The starting design is an antibody Fv that sits against the archaeal 50S ribosomal protein L38e.

Target sequence: MPKEIRSEDIDKLDEVLPKTEEVRIVRSGNVVKVKFRTPKKLYTIKLPREEARAIEERVRDMDIEIKYY

Starting design: VH: QVQLVQSGGEVKKPGASVKVSCKASGYPFIYSLISWVRQAPGQGLEWMGWIFAFNGKAKYAQKVQGRVSMTIDTHTSTANMELRSLRSDDTAVYYCAKRNSDPDSSEADRHSYVWGQGTTVTVSS VL: DVVMTQSPLSLPVTLGQPASISCRSSQSLQVSKGNQRLSWFQQRPGQSPRRLIYKASNRISGVPDRFSGSGSGTDFTLKISRVEAEDVGVYYCMQNLMLPLTFGGGTKVEIK

All structures here are predicted, and every binding outcome is computed from them rather than measured. H: and L: mark the antibody's heavy and light chains, each numbered sequentially, and residues without a prefix belong to the target.

The heavy chain lies along the target helix running from E50 to M62. The light chain covers P18 to E21, and both chains meet around the acidic D61 and D63. Each mutant is compared with the parent, the best design so far.

How would affinity compare with the parent's after H:Y27->E + H:F52->Y + L:Y54->V? H:F52, in CDR-H2, rests against A54 and R58, framework residue L:Y54 grazes D63, and H:Y27 has no lasting contact. Predicted affinity is lower. H:Y52 keeps the same partners, L:V54 settles against D63 and H:E27 stays clear, so the contacts do not explain the loss.

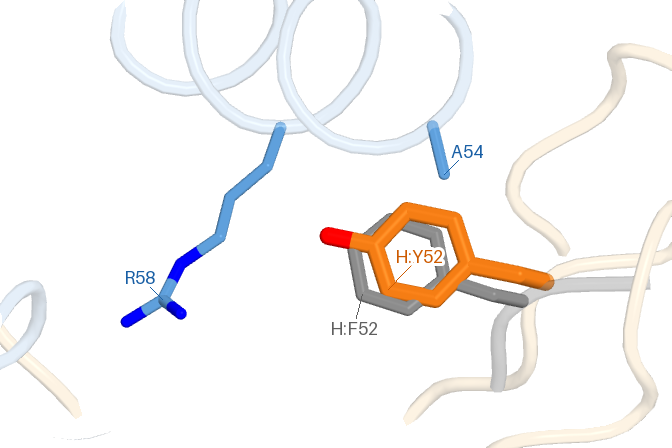
H:F52->Y beside A54 and R58, with the old side chain gray, the new one orange and target residues blue. These views use one predicted model apiece and draw its polar contacts as dashes; the text follows the consensus of the predictions, so the two can differ.

What should we expect from H:Y31->H + H:L33->N + L:R37->V? In CDR-H1, H:Y31 touches R53 and H:L33 covers E57 and D61. L:R37, in CDR-L1, hydrogen-bonds to the backbone of T20 and M62 and lies against D63 and I64. Binding is predicted to diminish. H:H31 bonds to E50 and H:N33 to D61, but valine only brushes M62 and D63. Losing arginine's backbone bonds may outweigh those gains.

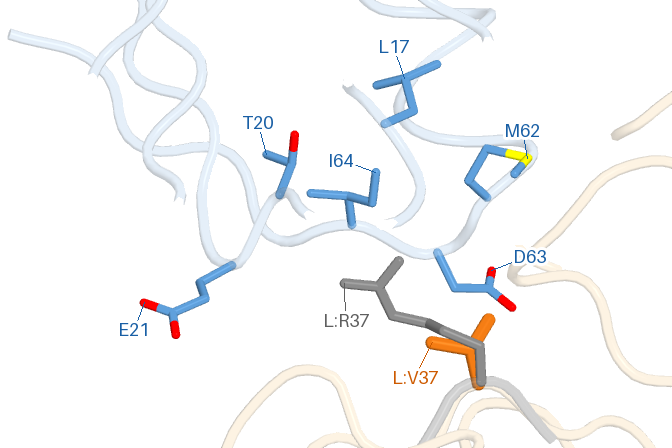
L:R37->V near T20, M62, D63 and I64.

Does H:Y31->R + H:L33->D + H:W50->K retain, exceed or fall short of the parent's binding? The first two positions contact R53, E57 and D61, while H:W50 lies against R58 and D61. It falls short in the prediction. H:R31 forms a salt bridge with E50 and H:K50 with D61, but H:D33 puts negative charge near D61. That repulsion and the lost aromatic surface are plausible costs.

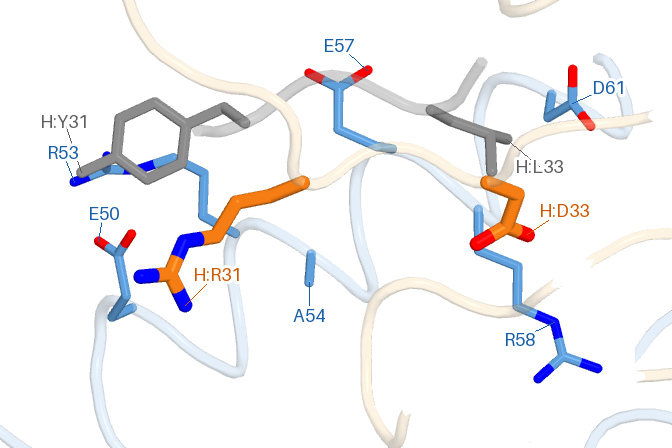
H:Y31->R + H:L33->D among E50, R53, E57, R58 and D61.

Imagine H:L33->K + H:S101->N + L:Y54->H: how would affinity compare? H:L33 sits over E57 and D61, H:S101 in CDR-H3 skims E57, and L:Y54 skims D63. Predicted affinity is much lower. No reliable binding arrangement emerges, leaving no contacts to read. Lysine seems a natural partner for these acids, but the site may prefer leucine's shape.

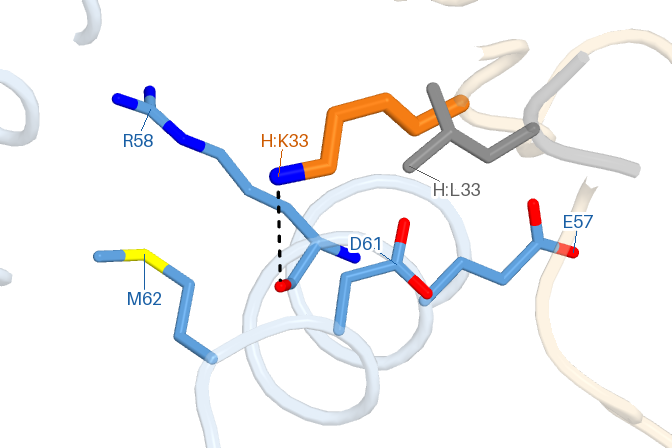
H:L33->K near E57, R58 and D61.

What is the likely result of H:S101->E + L:R37->G + L:N96->Y? H:S101 is near E57, and L:R37 holds the backbone of T20 and M62. L:N96, in CDR-L3, touches M62 and bonds to D63 and the D61 backbone. Binding is expected to diminish sharply, and the antibody's placement becomes uncertain. Glycine cannot reproduce arginine's bonds, tyrosine may crowd asparagine's site, and glutamate could repel E57.

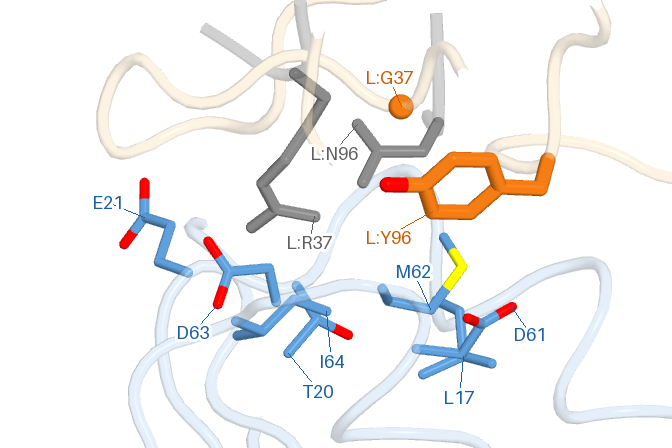
L:N96->Y + L:R37->G near T20, D61, M62 and D63.

Can H:F52->D + H:F54->L + H:R99->Q match or exceed the parent? The phenylalanines cover A54, R58 and E50, while H:R99 in CDR-H3 bonds to the R60 backbone and pairs with D63. The mutant is predicted to fall far short. H:D52 keeps only A54, H:L54 touches E50 and A54, and H:Q99 bonds to the backbone of R60 and D61 without the salt bridge. Removing the nonpolar cover from R58 may contribute.

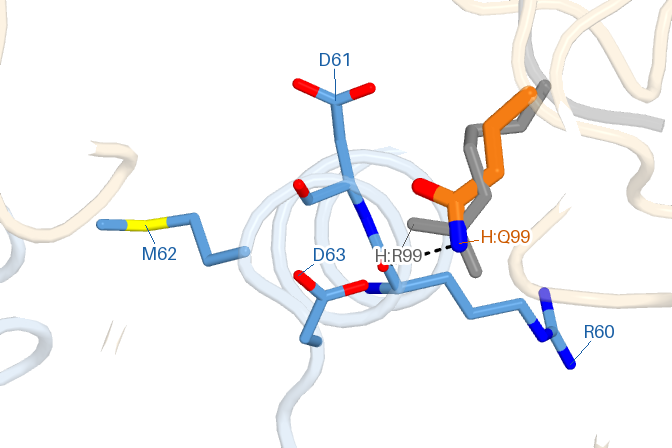
H:R99->Q beside R60, D61 and D63.

Suppose the changes are H:L33->V + H:R99->K + H:H111->R: where does affinity go? H:L33 spans E57 and D61, H:R99 engages R60 and D63, and H:H111 leans on D63. Modelled affinity is much lower. Lysine preserves arginine's interactions, but valine no longer reaches D61 and H:R111 hardly meets D63. Fit seems to matter more here than extra positive charge.

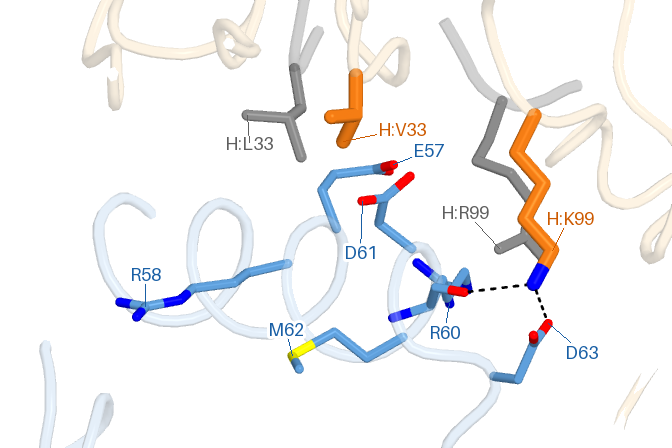
H:R99->K + H:L33->V near E57, R60, D61 and D63.

What outcome follows from H:Y27->H + H:Y31->E + H:R99->P? H:Y27 has no regular partner, H:Y31 touches R53, and H:R99 links R60 and D63. Predicted binding is essentially unchanged, so the parent stays. H:E31 forms a salt bridge with R53, proline nestles against E57 and D61, and H:H27 grazes E57. These gains may offset arginine's lost interactions, suggesting its salt bridge is replaceable.

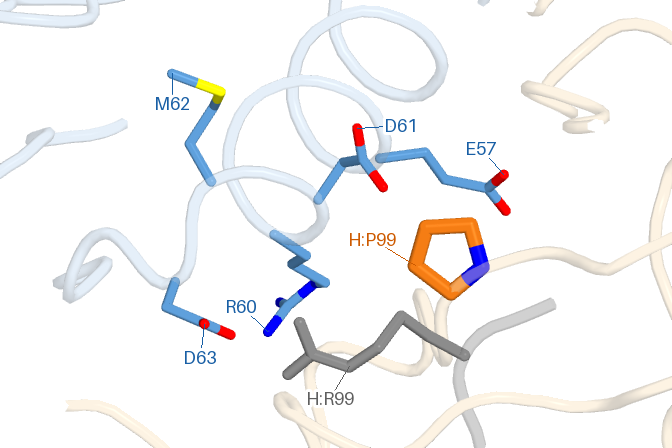
H:R99->P beside E57, R60, D61 and D63.

Does L:S32->H + L:R37->Q + L:N96->T fall short of the parent, match it or exceed it? L:S32 touches E21, L:R37 bridges T20 and M62, and L:N96 bonds to D61 and D63. It falls far short in the model. Histidine still touches E21, but glutamine holds only M62, and threonine scarcely reaches D61 and M62. The thinner hydrogen-bond network probably explains the drop.

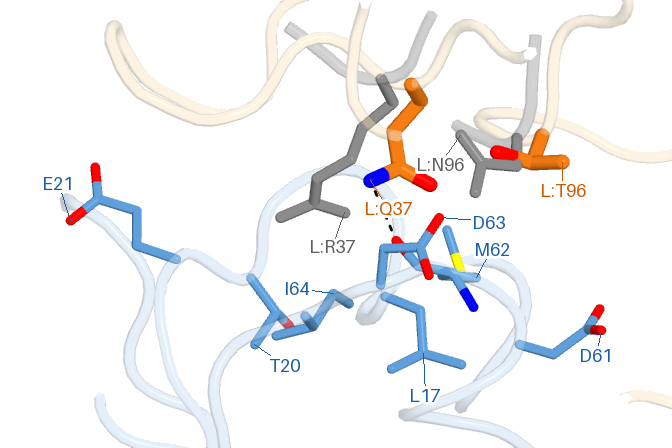
L:R37->Q + L:N96->T near T20, D61, M62 and D63.

Picture H:F54->Y + L:Y54->N + L:L97->I: how would its affinity compare? The old residues touch E50, D63 (only lightly) and P18, respectively. Predicted affinity is comparable, and the parent is kept. Tyrosine and isoleucine preserve their contacts, while L:N54 bonds to D63. H:R99 trades R60 and D63 for a salt bridge with E57, so gains and losses may cancel.

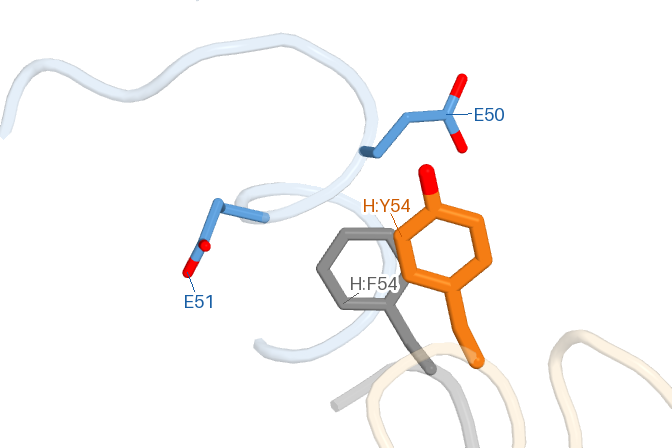
H:F54->Y beside E50 and E51.

What would H:L33->E + H:F52->L + L:N96->M do to binding? H:L33 covers E57 and D61, H:F52 covers A54 and R58, and L:N96 bonds to D61 and D63. Predicted binding is greatly diminished, with no dependable model of the complex. Glutamate would face acidic neighbours and methionine cannot supply asparagine's hydrogen bonds, though neither effect is isolated.

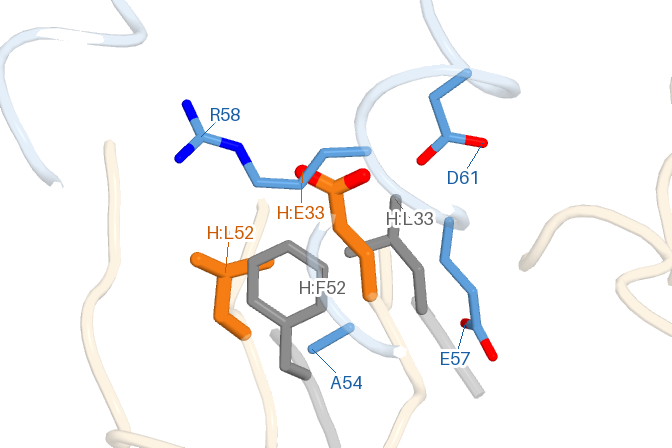
H:L33->E + H:F52->L near A54, E57, R58 and D61.

Will H:K59->Y + H:R99->T + L:R37->L exceed, retain or fall short of the parent's binding? H:K59 pairs with D14 but sits near the like-charged R58, and the arginines bind around R60 to I64 and T20. The prediction falls far short, and the antibody finds no convincing placement. Removing so much positive charge and hydrogen bonding from an acidic site is a likely cause.

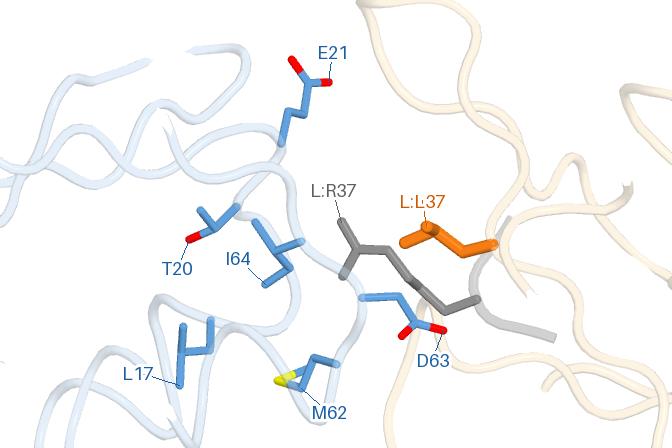
L:R37->L near T20, M62, D63 and I64.

How would affinity differ with H:S101->K + H:Y113->G + L:R37->Q? H:S101 brushes E57, H:Y113 in CDR-H3 bonds to D61, and L:R37 spans T20 to I64 across the site. Predicted affinity is much lower. Neither lysine nor glycine holds the target, and glutamine again keeps only M62. The antibody shifts and H:L33 loses E57 and D61, suggesting that the lost bonds help position it.

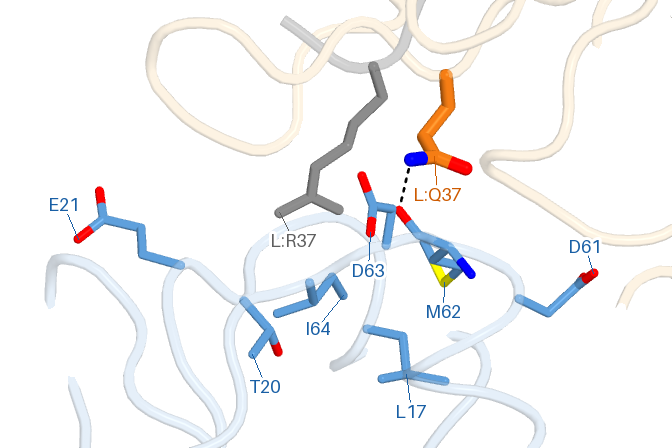
L:R37->Q near T20, D61, M62 and D63.

What is the expected outcome of H:F52->I + H:R99->N + H:Y113->K? H:F52 lies against A54 and R58, H:R99 engages R60 and D63, and H:Y113 bonds to D61. Predicted binding improves, and this mutant becomes the parent. Isoleucine keeps both contacts, H:N99 bonds to the backbone and side chain of E57, and H:K113 forms a salt bridge with D61. H:S101 now bonds to E57 and H:H111 to D63. CDR-H3 appears better matched to these acids, although no single change can claim the gain.

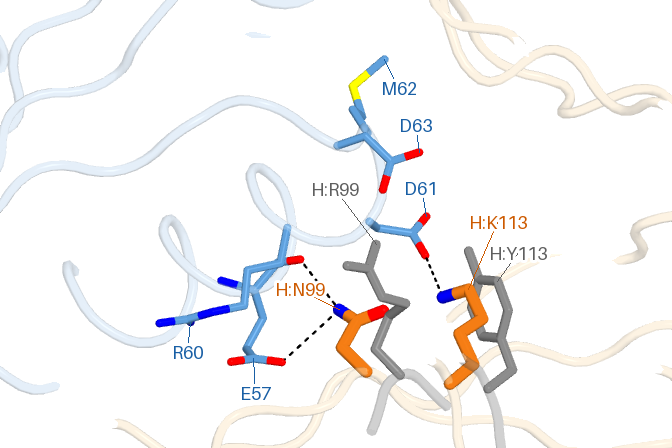
H:R99->N + H:Y113->K beside E57, D61 and D63.

Does H:F54->L + H:K57->Y + L:K33->D retain, exceed or fall short of this parent's binding? H:F54 touches E50 and E51, H:K57 pairs with D11 but lies near R58, and L:K33 has no stable contact. It exceeds it in the prediction and becomes the parent. Leucine adds A54, tyrosine rests on I10 and bonds to D11, and L:D33 meets E21, bonding through its backbone. Broader packing and less repulsion from R58 may help. H:F54->L also appeared in a much weaker predicted mutant, so context matters.

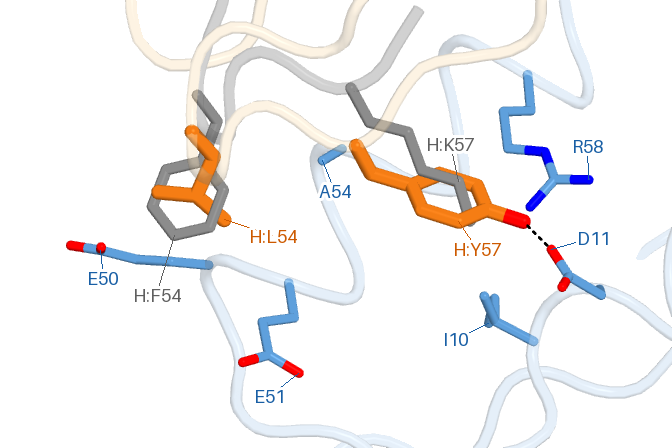
H:F54->L + H:K57->Y near I10, D11, E50, A54 and R58.

Imagine H:W50->R + H:S101->G + L:S39->D: how would affinity compare? H:W50 lies against R58, H:S101 bonds to E57, and L:S39 just reaches D63. Predicted affinity is far lower, and no trustworthy arrangement is found. Arginine near R58 and aspartate near D63 could both be repelled, while glycine removes the hydroxyl that bonds to E57.

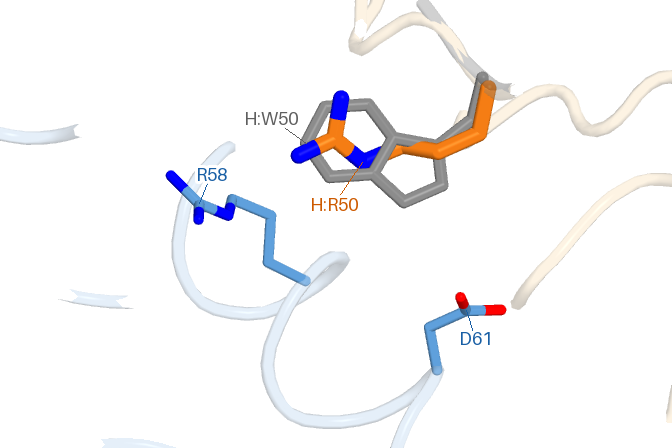
H:W50->R near R58 and D61, with the mutant laid onto the parent's pose.

The best design therefore carries H:F52->I + H:R99->N + H:Y113->K and H:F54->L + H:K57->Y + L:K33->D. Its interface is confidently modelled, and its predicted binding is far better than that of the start.

Final design: VH: QVQLVQSGGEVKKPGASVKVSCKASGYPFIYSLISWVRQAPGQGLEWMGWIIALNGYAKYAQKVQGRVSMTIDTHTSTANMELRSLRSDDTAVYYCAKNNSDPDSSEADRHSKVWGQGTTVTVSS VL: DVVMTQSPLSLPVTLGQPASISCRSSQSLQVSDGNQRLSWFQQRPGQSPRRLIYKASNRISGVPDRFSGSGSGTDFTLKISRVEAEDVGVYYCMQNLMLPLTFGGGTKVEIK

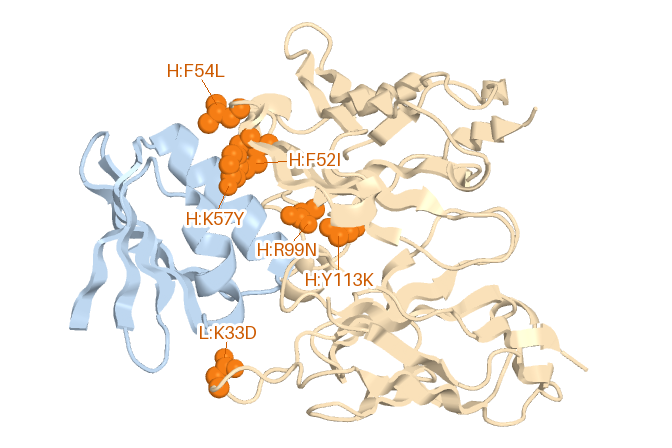
The whole final complex, with the target pale blue, the binder pale orange and side chains that differ from the start as orange spheres.

The predictions favor nonpolar cover along the helix from E50 to R58, supplied by H:L33, H:W50, H:I52 and H:L54, with H:Y57 and H:K59 reaching I10, D11 and D14. At the acidic end they favor well-placed hydrogen-bond donors: small polar H:N99 and H:S101 for E57, lysine at H:113 for D61, and H:H111 and L:N96 for D63. L:R37 supplies a long side chain that grips the target backbone.

Since changes always came together, individual roles remain inferences. Still, every mutant that replaced H:L33, H:W50, L:R37 or L:N96 lost predicted binding. The predictions argue against shortening those side chains, placing acids beside E57, D61 or D63, or adding positive charge without regard to fit.